Designing a minibinder against a helical face of a Pseudomonas histidine kinase

A helical surface that mixes hydrophobic and charged side chains poses a chemical problem. A binder can gain by covering the oily patches, but it pays for every charge it strips of water and leaves without a partner. Here such a surface belongs to a histidine kinase from an unclassified Pseudomonas, and the sequence may represent just one domain of it. The binder has 77 residues. All structures and binding effects described here are computed predictions, and none was measured.

Target sequence: MPLKHSNQQLFENLESAALTLDWAAADILRIASGLVVAGKTDEAEDLMEICQNIRAEVELIQALADEQQSSGA

Starting binder: MKLVKLSEEEAEEALEEAEELMEYLKKLGVDPNDPNNKPYGLHAHFEDNYGFIVVRKDGKIYTLFVTKDGVYLAVEN

Structure prediction before any mutation:
Amino acid sequence: MPLKHSNQQLFENLESAALTLDWAAADILRIASGLVVAGKTDEAEDLMEICQNIRAEVELIQALADEQQSSGA
Amino acid sequence: MKLVKLSEEEAEEALEEAEELMEYLKKLGVDPNDPNNKPYGLHAHFEDNYGFIVVRKDGKIYTLFVTKDGVYLAVEN
């Protein structure tokens, strides 16, 4: 019979990945700020798009983590 | 995503409101410069009065870039 196992470890891994990506998004915002200061607005806009995409993935990962947590609670 | 330069009046208003929010969060013991404070709707980083402010409100993200050339708003579509 299959047993539910590793749900807590999967939850922790998903939360760790989401946190890592949030830190990367914050770093990207800091770089984008420097590009705006340098007058490189087009490049800053490209970085903001990457940041937006990263944040969208964080939301998906957090939703998956929530599913694992409710399953293991 | 487009960066829109705010007028001088819009920039003053936006910065004043952001500063009030940052002051309020500091009174609650929340560090607005910590990138992990996303549940509180504000994340900011400044050096020499220039930097960026991220506000999360109603499921939307607004980013202000404060530069020596003015204040720019990043608008999510």

Each variant is made from the working design, meaning the best so far, and is compared with it. The starting binder cannot be placed on the target with confidence, so its contacts are unknown.

Would you expect A74->I, which puts a larger, branched side chain on the binder's fifth strand, to help it engage the target? No, it is predicted to hinder engagement. The variant has no reliable placement either, so contacts cannot explain the loss. Alanine stays.

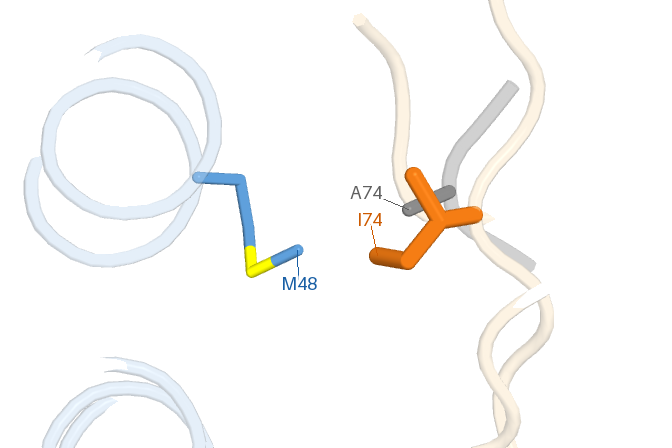
A74->I is shown near target M48, with the old side chain in gray, the new one in orange and target residues in blue. Here and below, any dashes link polar atoms that lie close in one sampled model; some don't hold up in repeat predictions, and the text doesn't count them.

Would F65->A, which removes an aromatic ring from the fourth strand, hurt the binder's modelled grip? Yes, it is expected to weaken binding. The position on the target remains uncertain, so we can only infer that the ring offers useful hydrophobic surface or supports the fold. Phenylalanine stays.

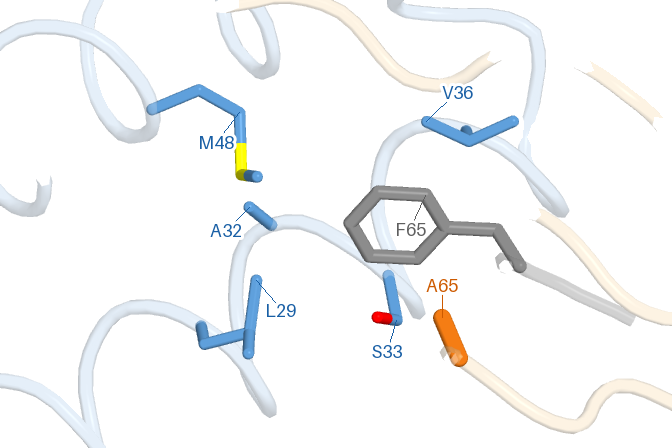
F65->A is shown with target L29, A32, S33, V36 and M48.

L3->E/P35->E/F65->Q replaces nonpolar residues in the first strand, second helix and fourth strand with charged or polar ones. Does it retain less predicted affinity than the working design? Yes, it retains less, and is dropped. Lost hydrophobic surface may be the cause, but no dependable pose emerges and the substitutions cannot be judged separately.

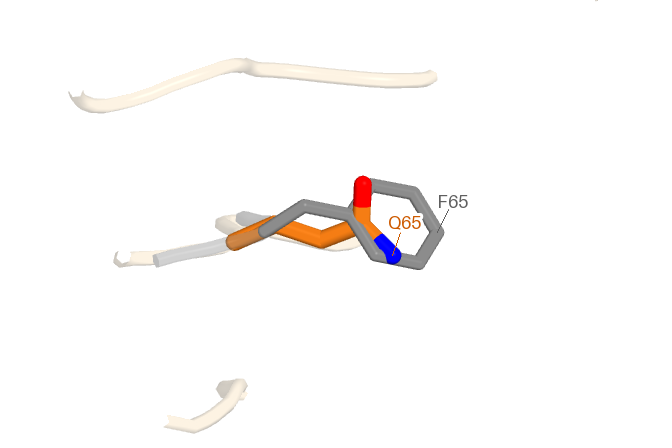
F65->Q is shown with the old binder laid onto the new pose and no target residue near enough to draw.

Good or bad for binding: K38->N, which exchanges a long, positive side chain in the second helix for a short, neutral amide? Neither, by prediction. The binder still has no settled placement, and removing this charge seems to achieve little in itself. The starting binder remains the working design.

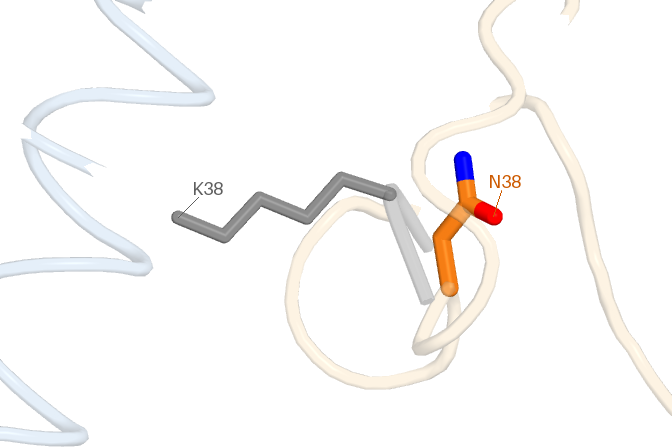
K38->N is shown with the old binder laid onto the new pose and no target residue within drawing range.

Does K38->L, an aliphatic replacement for the same lysine, favour binding or disfavour it? It is predicted to favour it, and the variant becomes the working design. The binder can now be placed, with its L38 just grazing target R55. Since asparagine also removed the charge without benefit, leucine's shape, hydrophobicity or helix preference probably matters. So faint a contact is unlikely to be the whole explanation.

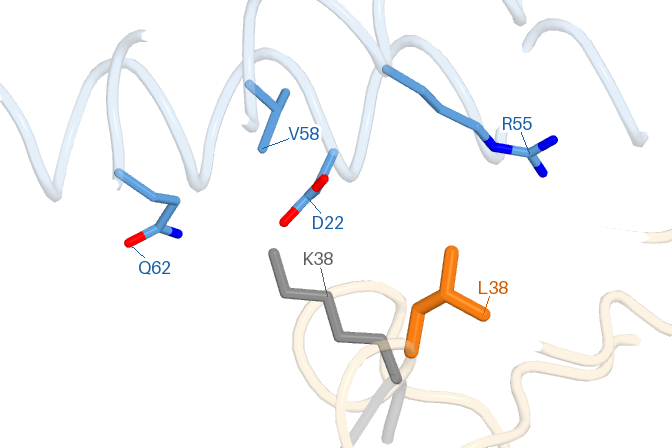
K38->L is shown with target D22, R55, V58 and Q62.

The binder's loop residue N33 brushes target W23, its fourth-strand T67 rests on target V36 and V37, and its A74 just reaches target M48. Would you expect N33->F/T67->F/A74->L to help it engage? No, it should hinder engagement greatly, and is dropped. The modelled complex loses its defined arrangement. All three side chains grow, so crowding is plausible, though none can be singled out.

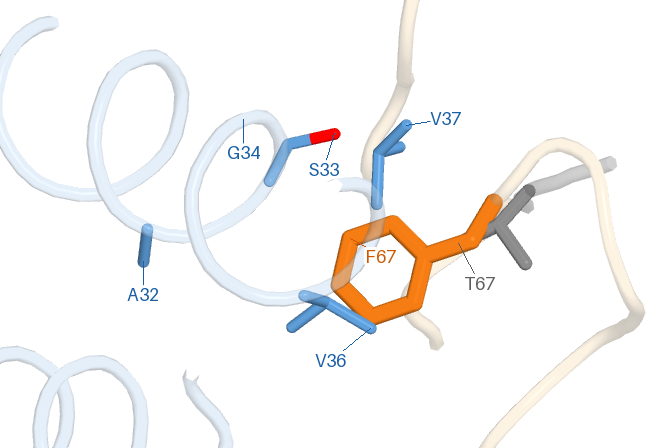
T67->F is shown with target A32, S33, G34, V36 and V37, with the variant laid onto the earlier pose.

P39, in the binder's second helix, makes no consistent contact with the target. Would P39->R hurt the modelled grip? No, it is predicted to improve it greatly, and is carried forward. The arginine only skims target E15 and Q62. Elsewhere, binder L3 settles against target A44, while binder T67 leaves target V36 and binder E76 loses a hydrogen bond to target Q52. Attraction to the glutamate may help, as may relieving the helix of a proline, but these contacts hardly explain so large a gain.

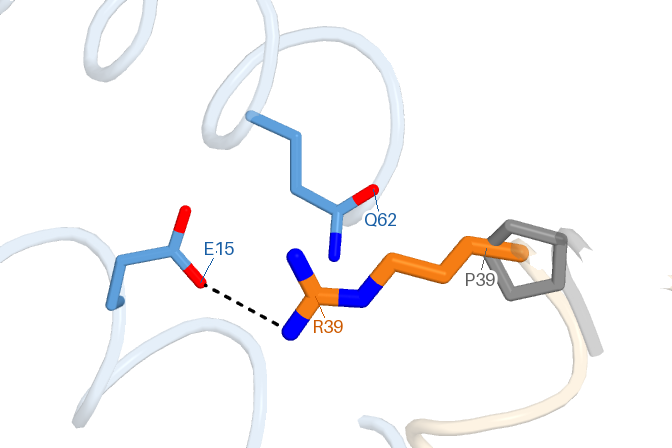
P39->R is shown with target E15 and Q62.

On the binder's fifth strand, Y72 lies against target V36. Does Y72->L retain less predicted affinity than the working design? Yes, far less, and the binder can no longer be placed reliably. Leucine is hydrophobic too, which suggests that the reach or flat face of the ring is what suits this spot. Tyrosine stays.

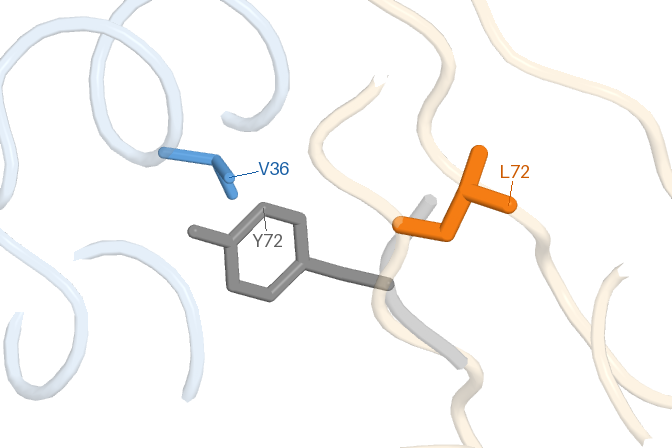
Y72->L is shown with target V36, with the variant laid onto the earlier pose.

Binder P35 nestles against target D22, W23 and A26, while E76, in a loop at the binder's end, leans on target Q52. Good or bad for binding: P35->D/E76->D? Very bad, according to the prediction, and neither is kept. D35 holds on to target W23 alone, D76 still meets target Q52, and binder T67 regains target V36. Putting a carboxylate near the acidic target D22 is a likely problem, although the paired change prevents a firm assignment.

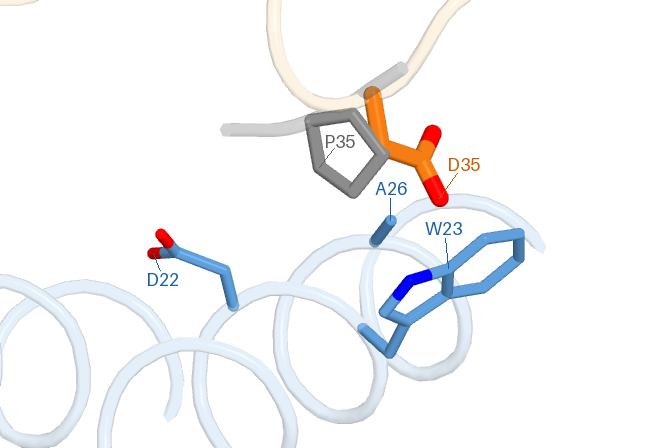
P35->D is shown with target D22, W23 and A26.

The binder's first-strand K2 lightly touches target E45, its second-helix N36 sits against target L19, and its E76 meets target Q52. Does K2->R/N36->S/E76->P favour binding or disfavour it? It favours predicted binding, and all three join the working design. R2 still only brushes target E45, S36 grazes target L19 and D22, and P76 has no lasting contact. Binder M1 moves from target Q52 to E49, gaining packing and a backbone hydrogen bond, while binder L3 leaves target A44. The benefit may come from this resettled chain end or from removing a negative charge near an acidic target, but no single substitution can claim it.

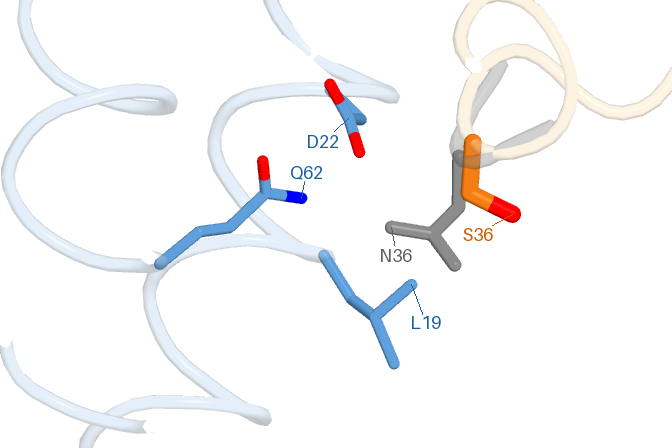
N36->S is shown with target L19, D22 and Q62.

R56, on the binder's third strand, forms a salt bridge with target E59, and binder T67 rests on target V37. Would you expect R56->K/T67->A to help engagement? Yes, it is predicted to help, and both are carried forward. Lysine preserves the salt bridge, alanine preserves the valine contact, and binder Y50 now also lies against target V37. A small nonpolar residue may let the sheet approach that valine more closely, though the lysine could contribute too.

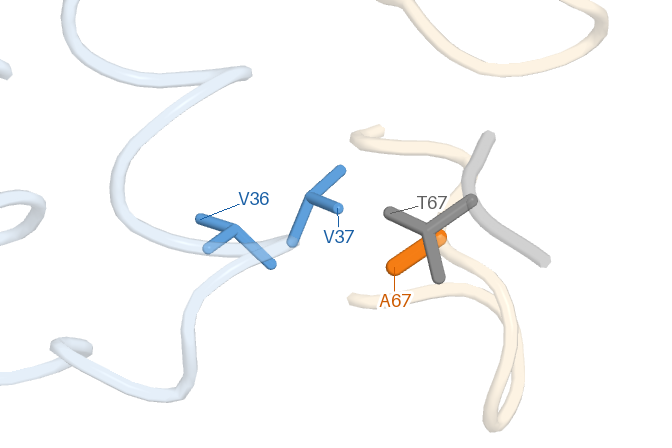
T67->A is shown with target V36 and V37.

Binder K56 now pairs with target E59. Would K56->N hurt the modelled grip? No, predicted binding holds steady. The asparagine loses the salt bridge and finds no regular partner in its place. The ion pair thus seems to add little, as often happens when water competes for both charges. With nothing gained, the working design keeps lysine.

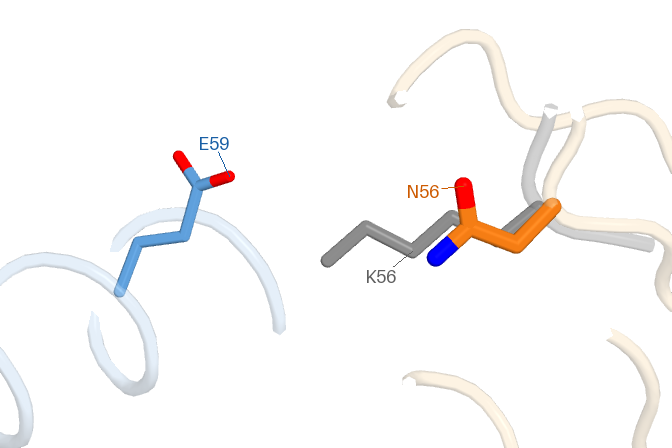
K56->N is shown with target E59.

On the same strand, binder V54 sits against target R55. Does V54->L retain less predicted affinity than the working design? Yes, far less. The leucine contacts target L29 instead of R55. Two leucines might seem a good match, but the longer side chain apparently disturbs a fit that the compact valine allows, and valine is also better suited to a strand. Valine stays.

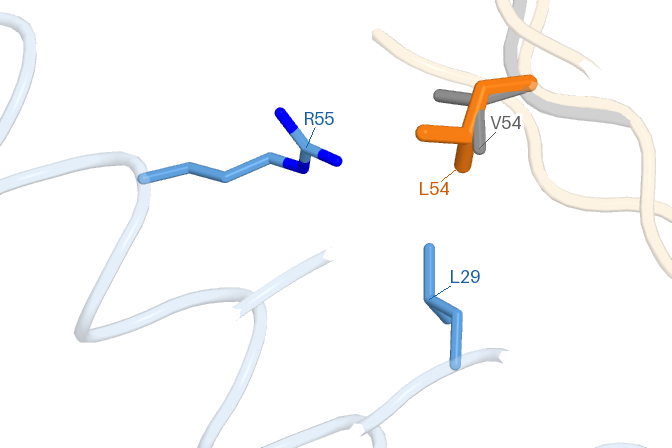
V54->L is shown with target L29 and R55.

By now binder L38 also lies squarely against target R55. Good or bad for binding: L38->F? Very bad, by prediction, so leucine stays. The phenylalanine makes only glancing contact with the arginine. Aromatic rings can stack on arginine, but this requires suitable geometry, and the larger, rigid ring probably cannot settle where leucine does.

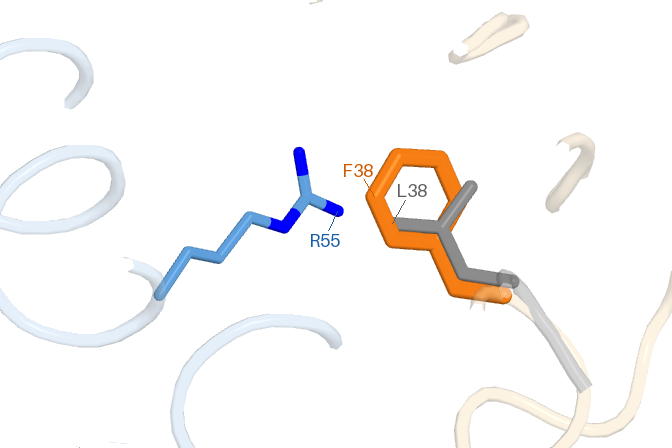
L38->F is shown with target R55.

Binder P35 still sits against target D22, W23 and A26. Does P35->N favour binding or disfavour it? It strongly disfavours predicted binding, and is dropped. The asparagine leaves that patch and merely brushes target R30. Binder L38 and V54 also come away from target R55, and binder H43 from target A26. Since asparagine is neutral, charge repulsion cannot be the whole story at this position. Proline's nonpolar ring and constrained backbone probably help seat the surrounding interface.

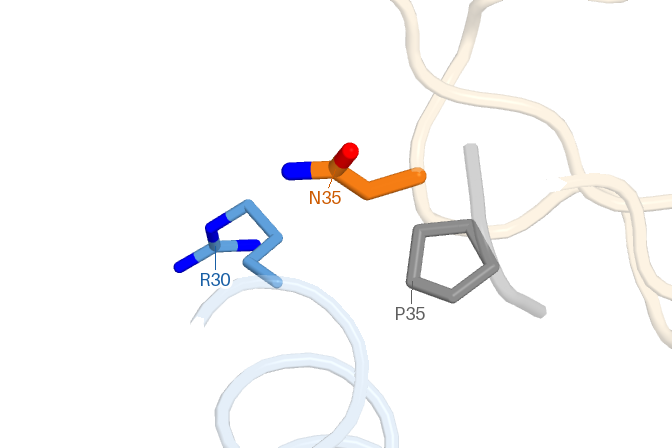
P35->N is shown with target R30, with the old binder laid onto the new pose.

Binder Y72 covers target V36. Would you expect Y72->F, which removes only the hydroxyl, to help engagement? No, predicted engagement seems unaffected, and tyrosine is retained. Phenylalanine keeps the contact, although binder Y50 slips off target V37. Set beside the leucine variant, this suggests that the aromatic ring matters here and the hydroxyl is dispensable.

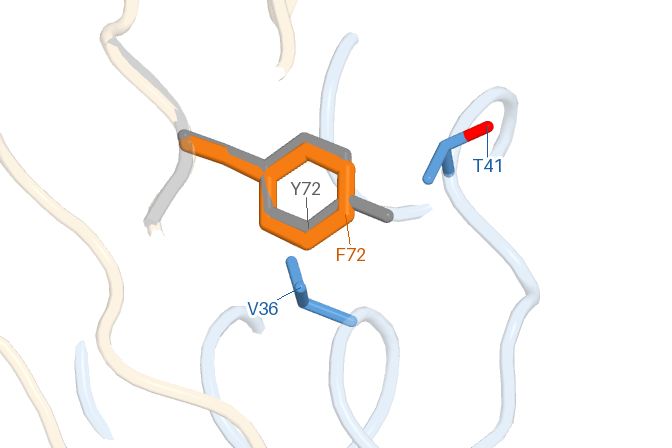
Y72->F is shown with target V36 and T41.

The binder's second-strand H45 rests against target R30, and its F65 lies among target L29, A32, S33, V36 and M48. Would H45->R/F65->Y hurt the modelled grip? Yes, it is expected to weaken binding severely, and neither is kept. No trustworthy pose remains. The new arginine could repel target R30, and the tyrosine could bury a hydroxyl in a mostly nonpolar patch. Either or both may be responsible.

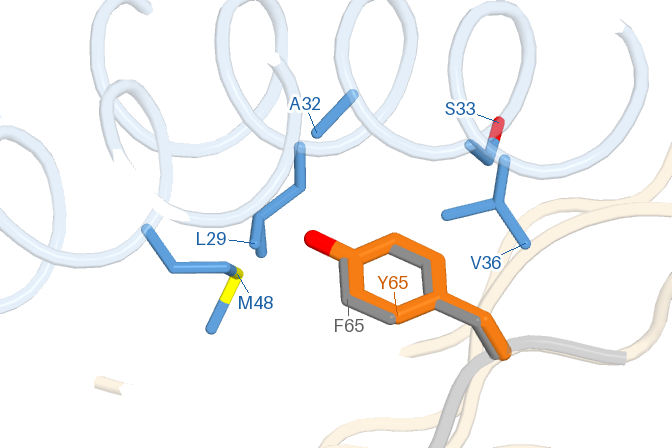
F65->Y is shown with target L29, A32, S33, V36 and M48.

With binder P35 on target D22, W23 and A26, and binder V54 on target R55, does P35->V/V54->E retain less predicted affinity than the working design? Yes, it retains less, and is dropped. V35 preserves the proline's contacts, while E54 touches target L29 and forms a salt bridge with target R55. Binder L38, however, loses its contact with that arginine. Valine seems to mimic proline better than the polar replacements did, and the new ion pair may not repay the disturbed packing, but the two effects cannot be separated.

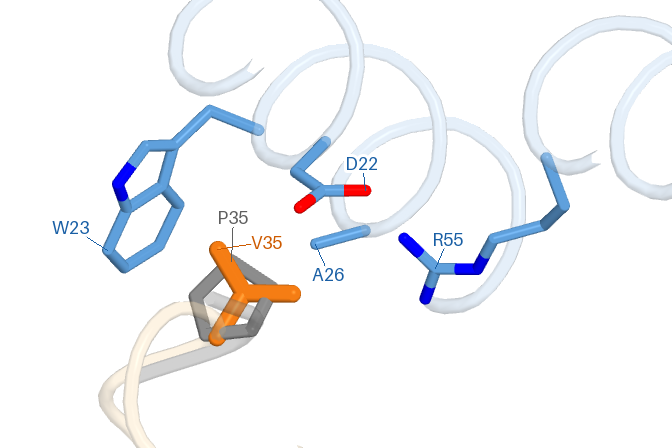
P35->V is shown with target D22, W23, A26 and R55.

Along the binder's third strand, F52 lies on target L29 and R30, V54 meets target R55, and K56 pairs with target E59. Good or bad for binding: F52->Y/V54->F/K56->R? The prediction is very bad, and none is kept. Y52 keeps the old ring's partners, but F54 shifts to target L29. R56 maintains the salt bridge while coming close to the like-charged target R55, and binder P35 loses target D22. Excess bulk at binder position 54 would agree with the leucine variant, though repulsion or the added hydroxyl may also contribute.

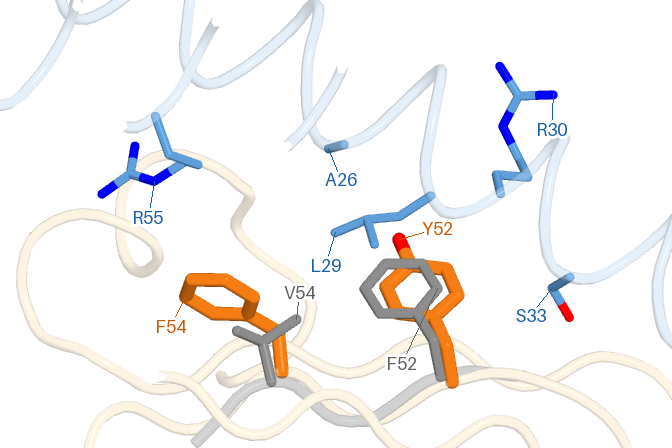
F52->Y/V54->F is shown with target A26, L29, R30, S33 and R55.

The best design overall carries K2->R/N36->S/K38->L/P39->R/R56->K/T67->A/E76->P. It is predicted to bind far better than the starting binder, and its interface is modelled with confidence.

Final binder: MRLVKLSEEEAEEALEEAEELMEYLKKLGVDPNDPSNLRYGLHAHFEDNYGFIVVKKDGKIYTLFVAKDGVYLAVPN

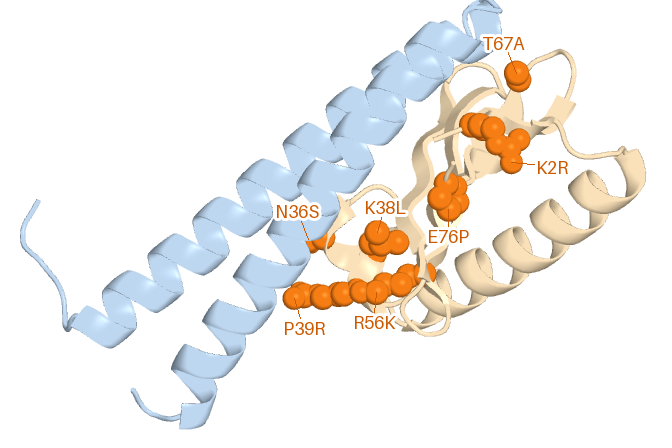
The final complex is shown with the target in pale blue, the binder in pale orange and the side chains that differ from the start as orange spheres.

So what does this target want from a binder? The predictions favour a sheet that lays aromatic rings across its nonpolar helical surface. Binder F65 occupies the patch formed by target L29, A32, S33, V36 and M48, binder F52 covers target L29 and R30, and binder position 72 needs a ring, tyrosine or phenylalanine, over target V36. Binder Y50 and the small A67 share target V37. Around these, binder H43 and H45 meet target A26 and R30, binder T63 meets target M48, and binder M1 and L3 make backbone hydrogen bonds to target E49 and E45.

The predictions also favour closely fitted aliphatic residues: proline at binder position 35 against target D22, W23 and A26, and leucine at 38 and valine at 54 against target R55. Arginine in place of proline at binder position 39 is strongly favoured, although it makes no firm contact in the final complex, whereas the salt bridge from binder position 56 appears optional.

The predictions argue against polar residues at binder position 35, larger side chains at 54, phenylalanine at 38, and removing the ring at 65 or 72. Combined substitutions also give less certain warnings against bulk at 67, a hydroxyl at 65 and arginine facing the target's own arginines. On this surface, preserving close packing appears to matter more for predicted binding than adding a salt bridge.